User: How can a binder cover a helical surface where greasy patches alternate with charged and polar side chains? The target is a tetratricopeptide repeat protein from Nostocales, and the design is a 68-residue minibinder.

Target: HRSKVSFHMHLDVNILHHPILYCTQAGTAIVAHELQEFEEARRYYQEALAIYIECGDRDEQAITYYNLGMVAQELQEFEESRRNYQQALAIYIECGDRDEQAITYQALGMLAEVEENYAEARVYLQTALEIYVENKDEYREAIARKVLERLPE

Starting design: MKKKKVSSSDFMGLRALILAVIEAVENGDYEEAEEIAAKLKEANREISRLMKEQFSDEWYDEVLDDDD

Folding the sequences together gives this model.
Amino acid sequence: HRSKVSFHMHLDVNILHHPILYCTQAGTAIVAHELQEFEEARRYYQEALAIYIECGDRDEQAITYYNLGMVAQELQEFEESRRNYQQALAIYIECGDRDEQAITYQALGMLAEVEENYAEARVYLQTALEIYVENKDEYREAIARKVLERLPE
Amino acid sequence: MKKKKVSSSDFMGLRALILAVIEAVENGDYEEAEEIAAKLKEANREISRLMKEQFSDEWYDEVLDDDD
Repeated sequence: HRSKVSFHMHLDVNILHHPILYCTQAGTAIVAHELQEFEEARRYYQEALAIYIECGDRDEQAITYYNLGMVAQELQEFEESRRNYQQALAIYIECGDRDEQAITYQALGMLAEVEENYAEARVYLQTALEIYVENKDEYREAIARKVLERLPE
Repeated sequence: MKKKKVSSSDFMGLRALILAVIEAVENGDYEEAEEIAAKLKEANREISRLMKEQFSDEWYDEVLDDDD
């Protein structure tokens, strides 16, 4: 327990300026995220994101944006969550990654549903559904259809 | 069968990789550090993928577990 706090402080001091150690920021964020330490996870993901932007690593940027979207959602900061998911979506579209596009549309639809923006939720979820059908993802297709059926008019 | 949950051992492995990269750098073993960092990067990606899938699926399970 106390080792986790010391672990984070030790990493911050020792690793900030060595290029090989940049991946430890993302790893530390993932550990904090699993431990439900969402404020710390957000900080470490943001530090990792800055590095990935500087390096031009679009794949890692998209992953990190999506993770930041999840953390913001856990913190009930829904506008921040939406912006991060939208950034991830833009990269997944740029890369042609249809599976990740669908999952990201689904996340945006769920945020819209939480905010009771049901027309927007329906558009996002329908878009995700179309990709799930295209990719033959029967599990998520069935779920998306059932959620769409249950959305208020 | 379709879902693999992220396990305690997955996170223990991730922590071990983080510490191993740091130790190798501190020892000046930079070739080893780069090899371990590559493993850490791949583990970060795989665990992030599993967390994303679990997060999405749990949300739907909650919504759809309501009795009709």

Model: It has to cover the nonpolar patches while offering partners to the polar groups it shields from water. This design approaches the task with two helices. Every structure and binding outcome here is computed rather than measured. The starting design is the baseline, and substitutions carry forward only when a variant improves on the baseline.

User: Do Lys52Met and Asp61Trp together hurt or help binding?

Model: Neither, by prediction. In the second helix, Met52 keeps lysine's contacts with target Tyr66 and Ile103 but gives up the hydrogen bond to Tyr92 and salt bridge to Glu100. Binder Trp61 hydrogen-bonds to target Tyr139, which aspartate only grazes, and reaches Ile143. Gain and loss may cancel.

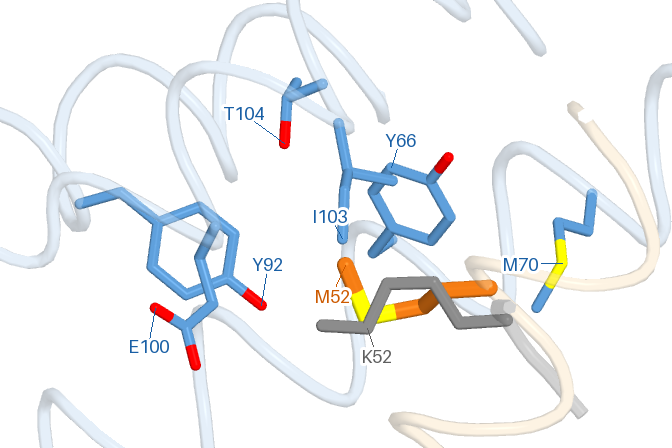
Lys52Met, with the old side chain gray, the new one orange, and target residues including Tyr66, Tyr92 and Glu100 blue. Here and below, any dashes link polar atoms that lie close in one sampled model; the discussion ignores those that don't recur across predictions.

User: Is the Leu64Ser, Asp66Gln variant better, worse or a tie?

Model: A predicted tie. Near the binder's C terminus, serine loses leucine's packing against target Ile143 and Lys146, and glutamine loses the salt bridge to target Arg150. These contacts appear dispensable, although binder Tyr60 may compensate by engaging target Lys146.

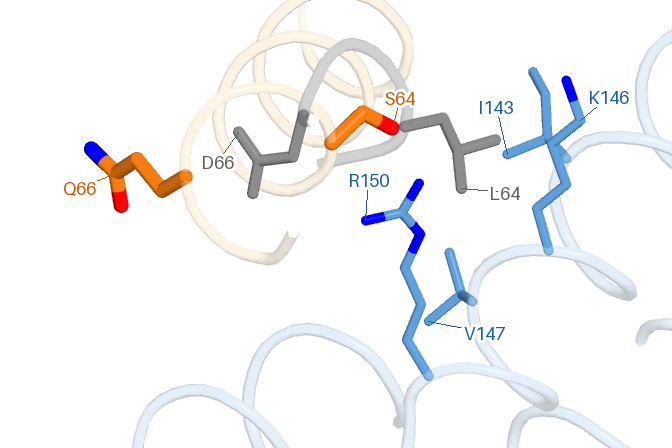
Leu64Ser and Asp66Gln beside target Ile143, Lys146 and Arg150.

User: Does Tyr30Glu with Phe55Thr compromise binding?

Model: No, predicted binding matches the baseline. Binder Tyr30 lies against target His18 and Ile20, and binder Phe55 against target Met70, Gln73 and Glu74, whereas both replacements only skim the surface. New contacts from binder Ile47 and Trp59 may offset the missing rings.

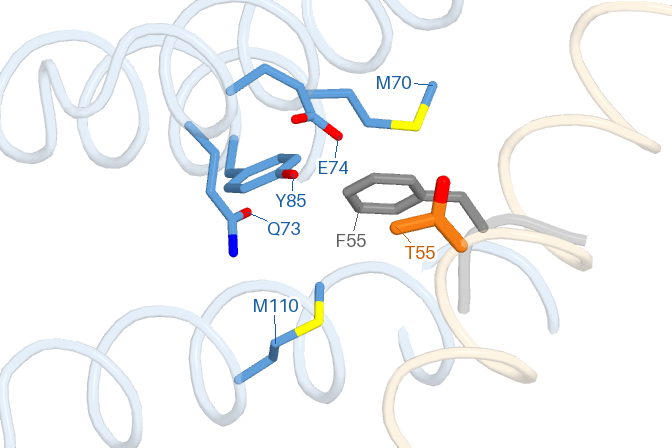
Phe55Thr beside target Met70, Gln73 and Glu74.

User: Does Ile22Leu gain or lose affinity?

Model: Neither; modelled affinity is conserved. This first-helix side chain moves from target Leu11 and Ile15 to Met9, exchanging one hydrophobic setting for another.

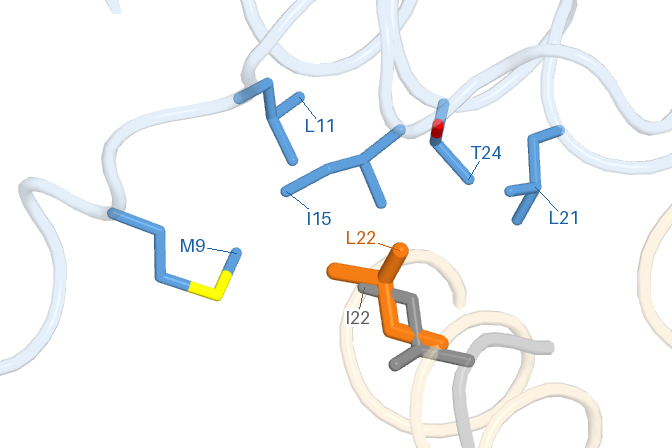
Ile22Leu among target Met9, Leu11 and Ile15.

User: What's the verdict on Arg45Gln?

Model: No real change is predicted. In the second helix, glutamine replaces the salt bridge to target Glu60 with a hydrogen bond and still touches Ile63, so a neutral side chain seems sufficient.

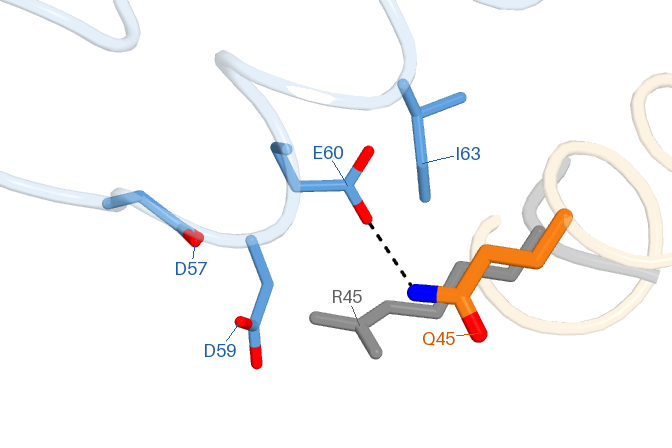
Arg45Gln near target Glu60 and Ile63.

User: Do Arg15Trp and Trp59Met hurt or help?

Model: Neither, in the predictions. On the first helix, Trp15 retains target Val31 and adds Met9. On the second, the smaller Met59 retains target Met110 but loses Val114. Both changes could be minor, or they could balance.

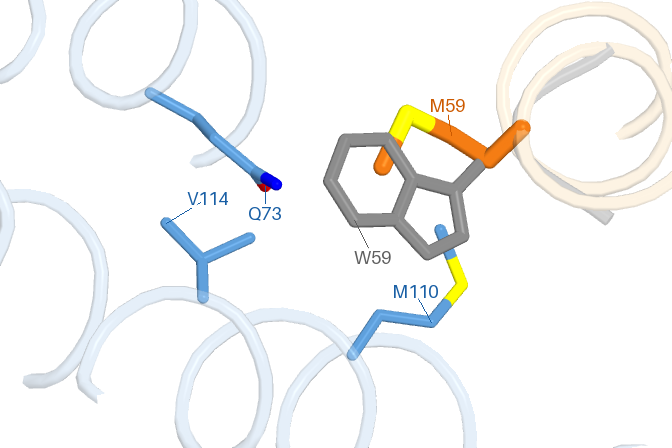
Trp59Met beside target Met110 and Val114.

User: How would you tag Lys2Gln: better, worse or tie?

Model: A computed tie. Neither side chain makes a lasting target contact from the binder's N-terminal loop, so there is probably little to lose.

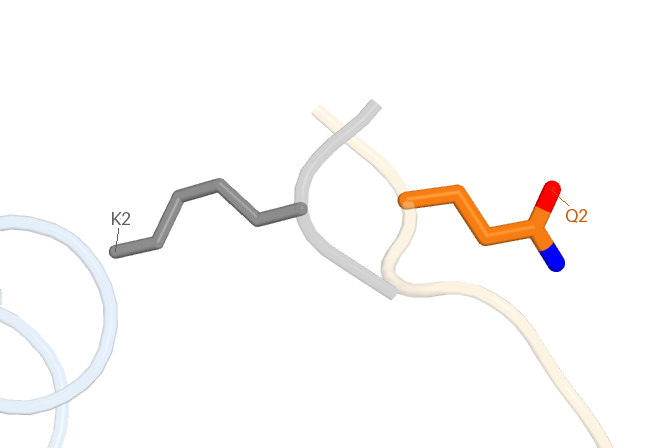
Lys2Gln, with the old binder overlaid on the new pose and no target residue near enough to draw.

User: Does Arg45Trp compromise binding?

Model: No, it is expected to match the baseline. Tryptophan stays against target Ile63 but loses the link to Glu60. Together with the glutamine variant, this suggests that the salt bridge is optional.

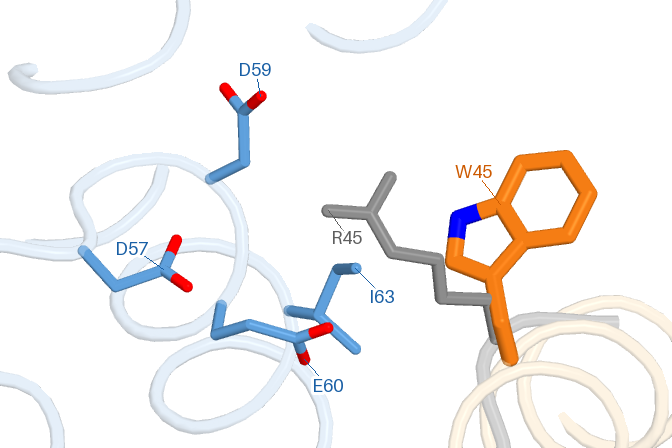
Arg45Trp near target Asp59, Glu60 and Ile63.

User: Does affinity rise or fall with Asn44Gly?

Model: Predicted affinity holds steady. Midway along the second helix, asparagine hydrogen-bonds to the backbone of target Cys23 and touches Ala26 and Ile30, while glycine merely brushes Ile30. Glycine also tends to destabilize helices, but new packing by binder Ala37 and Ile47 may compensate.

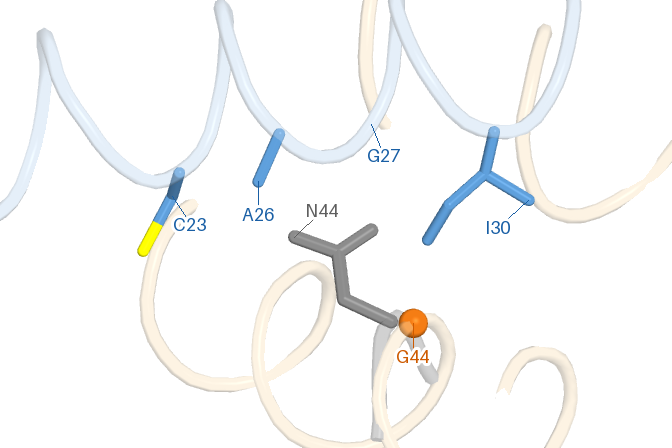
Asn44Gly opposite target Cys23, Ala26 and Ile30.

User: What's the verdict on Ala33Gln with Ile47Leu?

Model: Indifferent, with no real change in modelled binding. Binder Gln33 rests on target Ile20 as alanine does, and binder Leu47, like isoleucine, hardly reaches target Ile30. Both second-helix positions keep their roles.

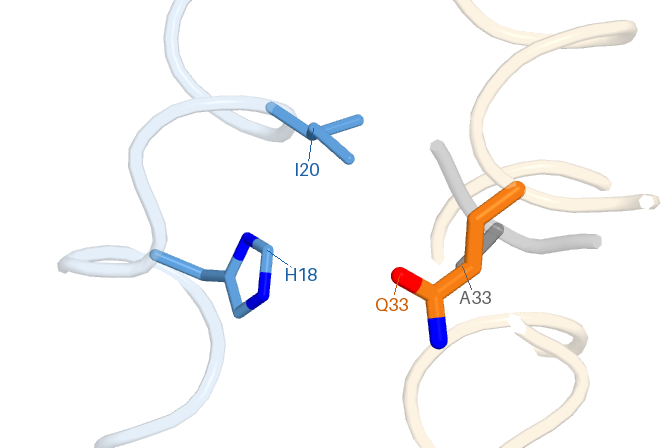
Ala33Gln beside target His18 and Ile20.

User: Does Phe11Tyr help or hurt?

Model: Neither, as computed. The first-helix ring gains a hydroxyl and a hydrogen bond to target Glu34 but leaves Ile30, plausibly an even trade of nonpolar for polar contact.

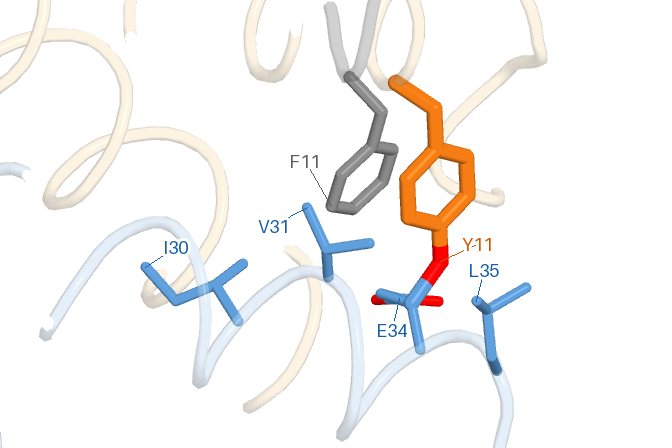
Phe11Tyr near target Ile30 and Glu34.

User: Is Phe55His with Trp59Met better, worse or tied?

Model: Tied in predicted binding, so the starting design remains the baseline. Histidine keeps target Met70 and hydrogen-bonds to Gln73 but loses Glu74, while methionine again keeps target Met110 without Val114. Covering the two target methionines may be enough here.

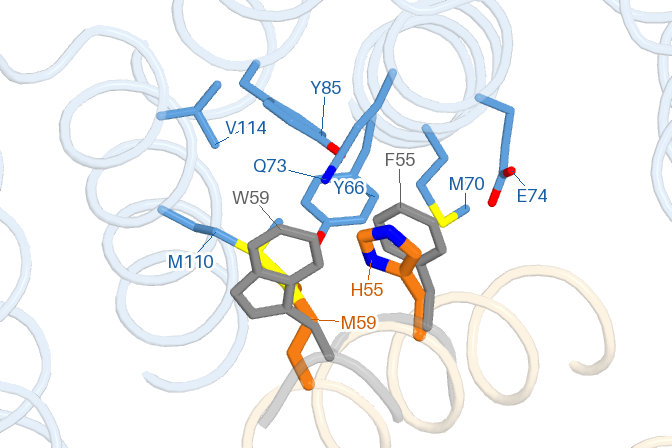
Phe55His and Trp59Met with target Met70, Gln73, Met110 and Val114.

User: Does Glu26Asp with Leu40Phe compromise binding?

Model: Yes, predicted binding is far worse, and both are discarded. Binder position 26 has no stable target contact in either form. Binder Leu40 sits against target Cys23 and Thr24, whereas phenylalanine meets Cys23 and Gly27. Binder Asn44 also loses its hydrogen bond to the target backbone, and binder Tyr30 leaves target Ile20. The larger ring may disturb closely fitted helices, though neither substitution is tested alone.

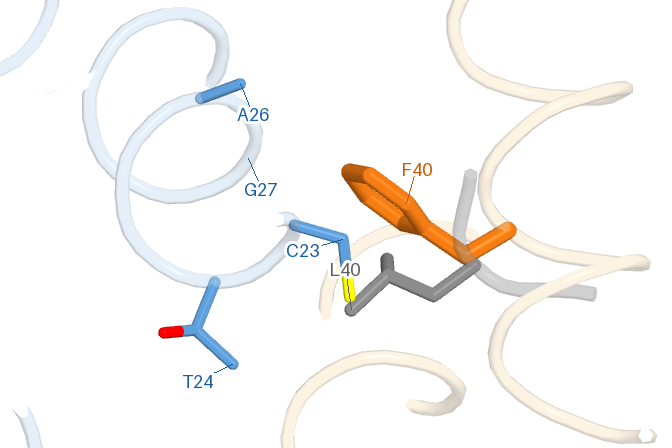
Leu40Phe against target Cys23, Thr24 and Gly27.

User: Does the Lys41Arg, Trp59Phe variant gain or lose affinity?

Model: It gains predicted affinity and becomes the baseline. In the second helix, Arg41 rests against target Cys23, where lysine has no persistent contact. Binder Phe59 keeps target Met110 and Val114 and adds Glu113. Arginine's reach or the smaller ring's fit could be responsible, and their effects cannot be separated. The gain comes despite lost polar links, including binder Asp57's salt bridge to target Arg140.

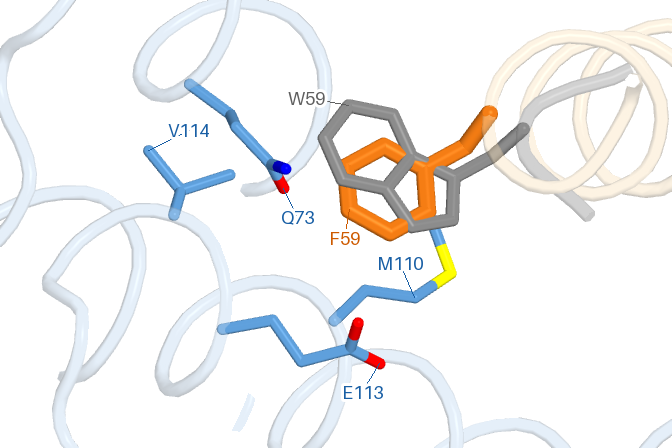
Trp59Phe beside target Met110, Glu113 and Val114.

User: What's the verdict on Ala33Leu with Lys52Tyr?

Model: Unfavorable: much weaker predicted binding, so neither is kept. Leucine extends alanine's contact with target Ile20 to Leu21, while binder Ile18 and Val25 lose contacts nearby. Tyrosine keeps target Tyr66 and adds Met70, but loses Ile103 and the Glu100 salt bridge. The earlier ties containing Gln33 and Met52 suggest that neither growth at 33 nor lost charge at 52 is a sufficient explanation. Branched leucine or rigid tyrosine may fit poorly, but the blame is unresolved.

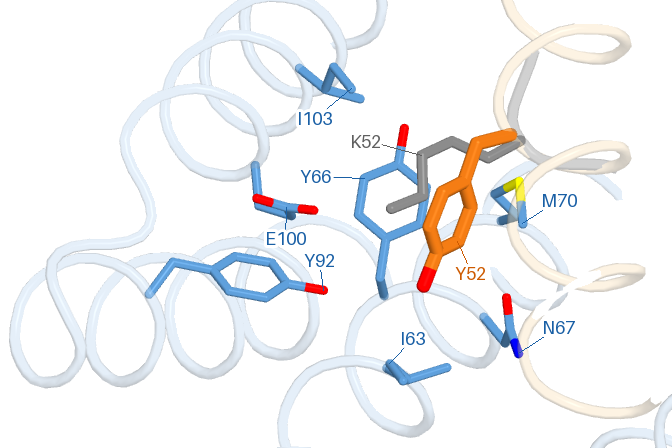
Lys52Tyr among target Tyr66, Met70, Glu100 and Ile103.

User: Does Gln54Arg hurt or help?

Model: It helps predicted binding and joins the baseline. Glutamine has no regular target partner at this second-helix position, whereas arginine forms a salt bridge with target Glu34. Its length and positive charge probably explain the gain. Binder Lys3 also picks up a hydrogen bond to target Tyr139, and binder Phe11 a contact with target Ile30.

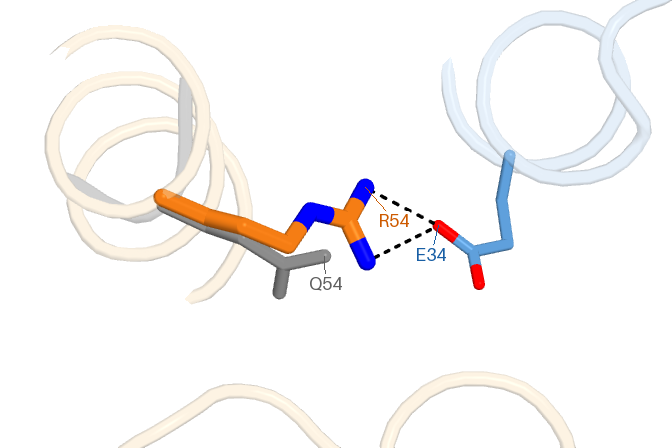
Gln54Arg with target Glu34.

User: Which design comes out best overall?

Model: The one carrying Lys41Arg, Gln54Arg and Trp59Phe, which is predicted to bind better than the start and has a confidently modelled interface.

Final design: MKKKKVSSSDFMGLRALILAVIEAVENGDYEEAEEIAAKLREANREISRLMKERFSDEFYDEVLDDDD

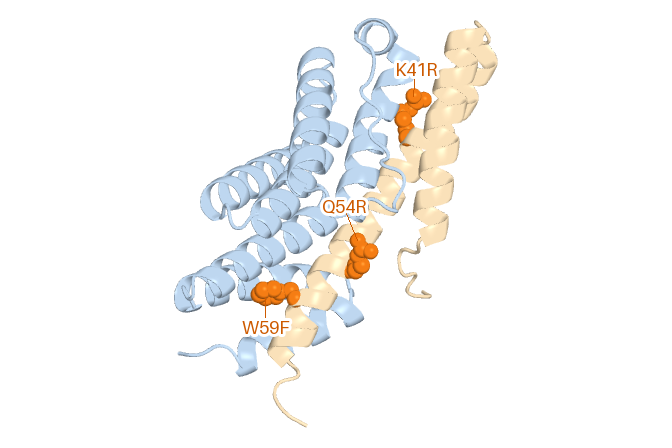
The final complex, with the target pale blue, the binder pale orange, and Lys41Arg, Gln54Arg and Trp59Phe as orange spheres.

User: What does this target want from a binder?

Model: The predictions favor a long, closely fitted hydrophobic face with polar partners alongside. Binder Phe11, Leu14, Ile18, Val21, Val25 and Leu40 cover the target helix from Ile20 to Val31, though most of these positions are never varied. Binder Phe55, Phe59 and Tyr60 cover the region around target Met70 and Met110, while binder Ser48 and Ser56 hydrogen-bond to target Asn67 and Gln106.

The clearest predicted preference is arginine at binder position 54, facing target Glu34. Arginine at binder position 41 and phenylalanine at 59 are favored as a pair. Binder positions 2, 22, 44 and 45 and the tail tolerate the replacements tried, so a visible contact is not necessarily an essential one.

The combinations to avoid are Glu26Asp with Leu40Phe, and Ala33Leu with Lys52Tyr. Both add bulk where the binder already touches the target. The predictions instead favor keeping leucine at 40, alanine at 33 and a flexible chain at 52, and reaching for new partners from positions that have none.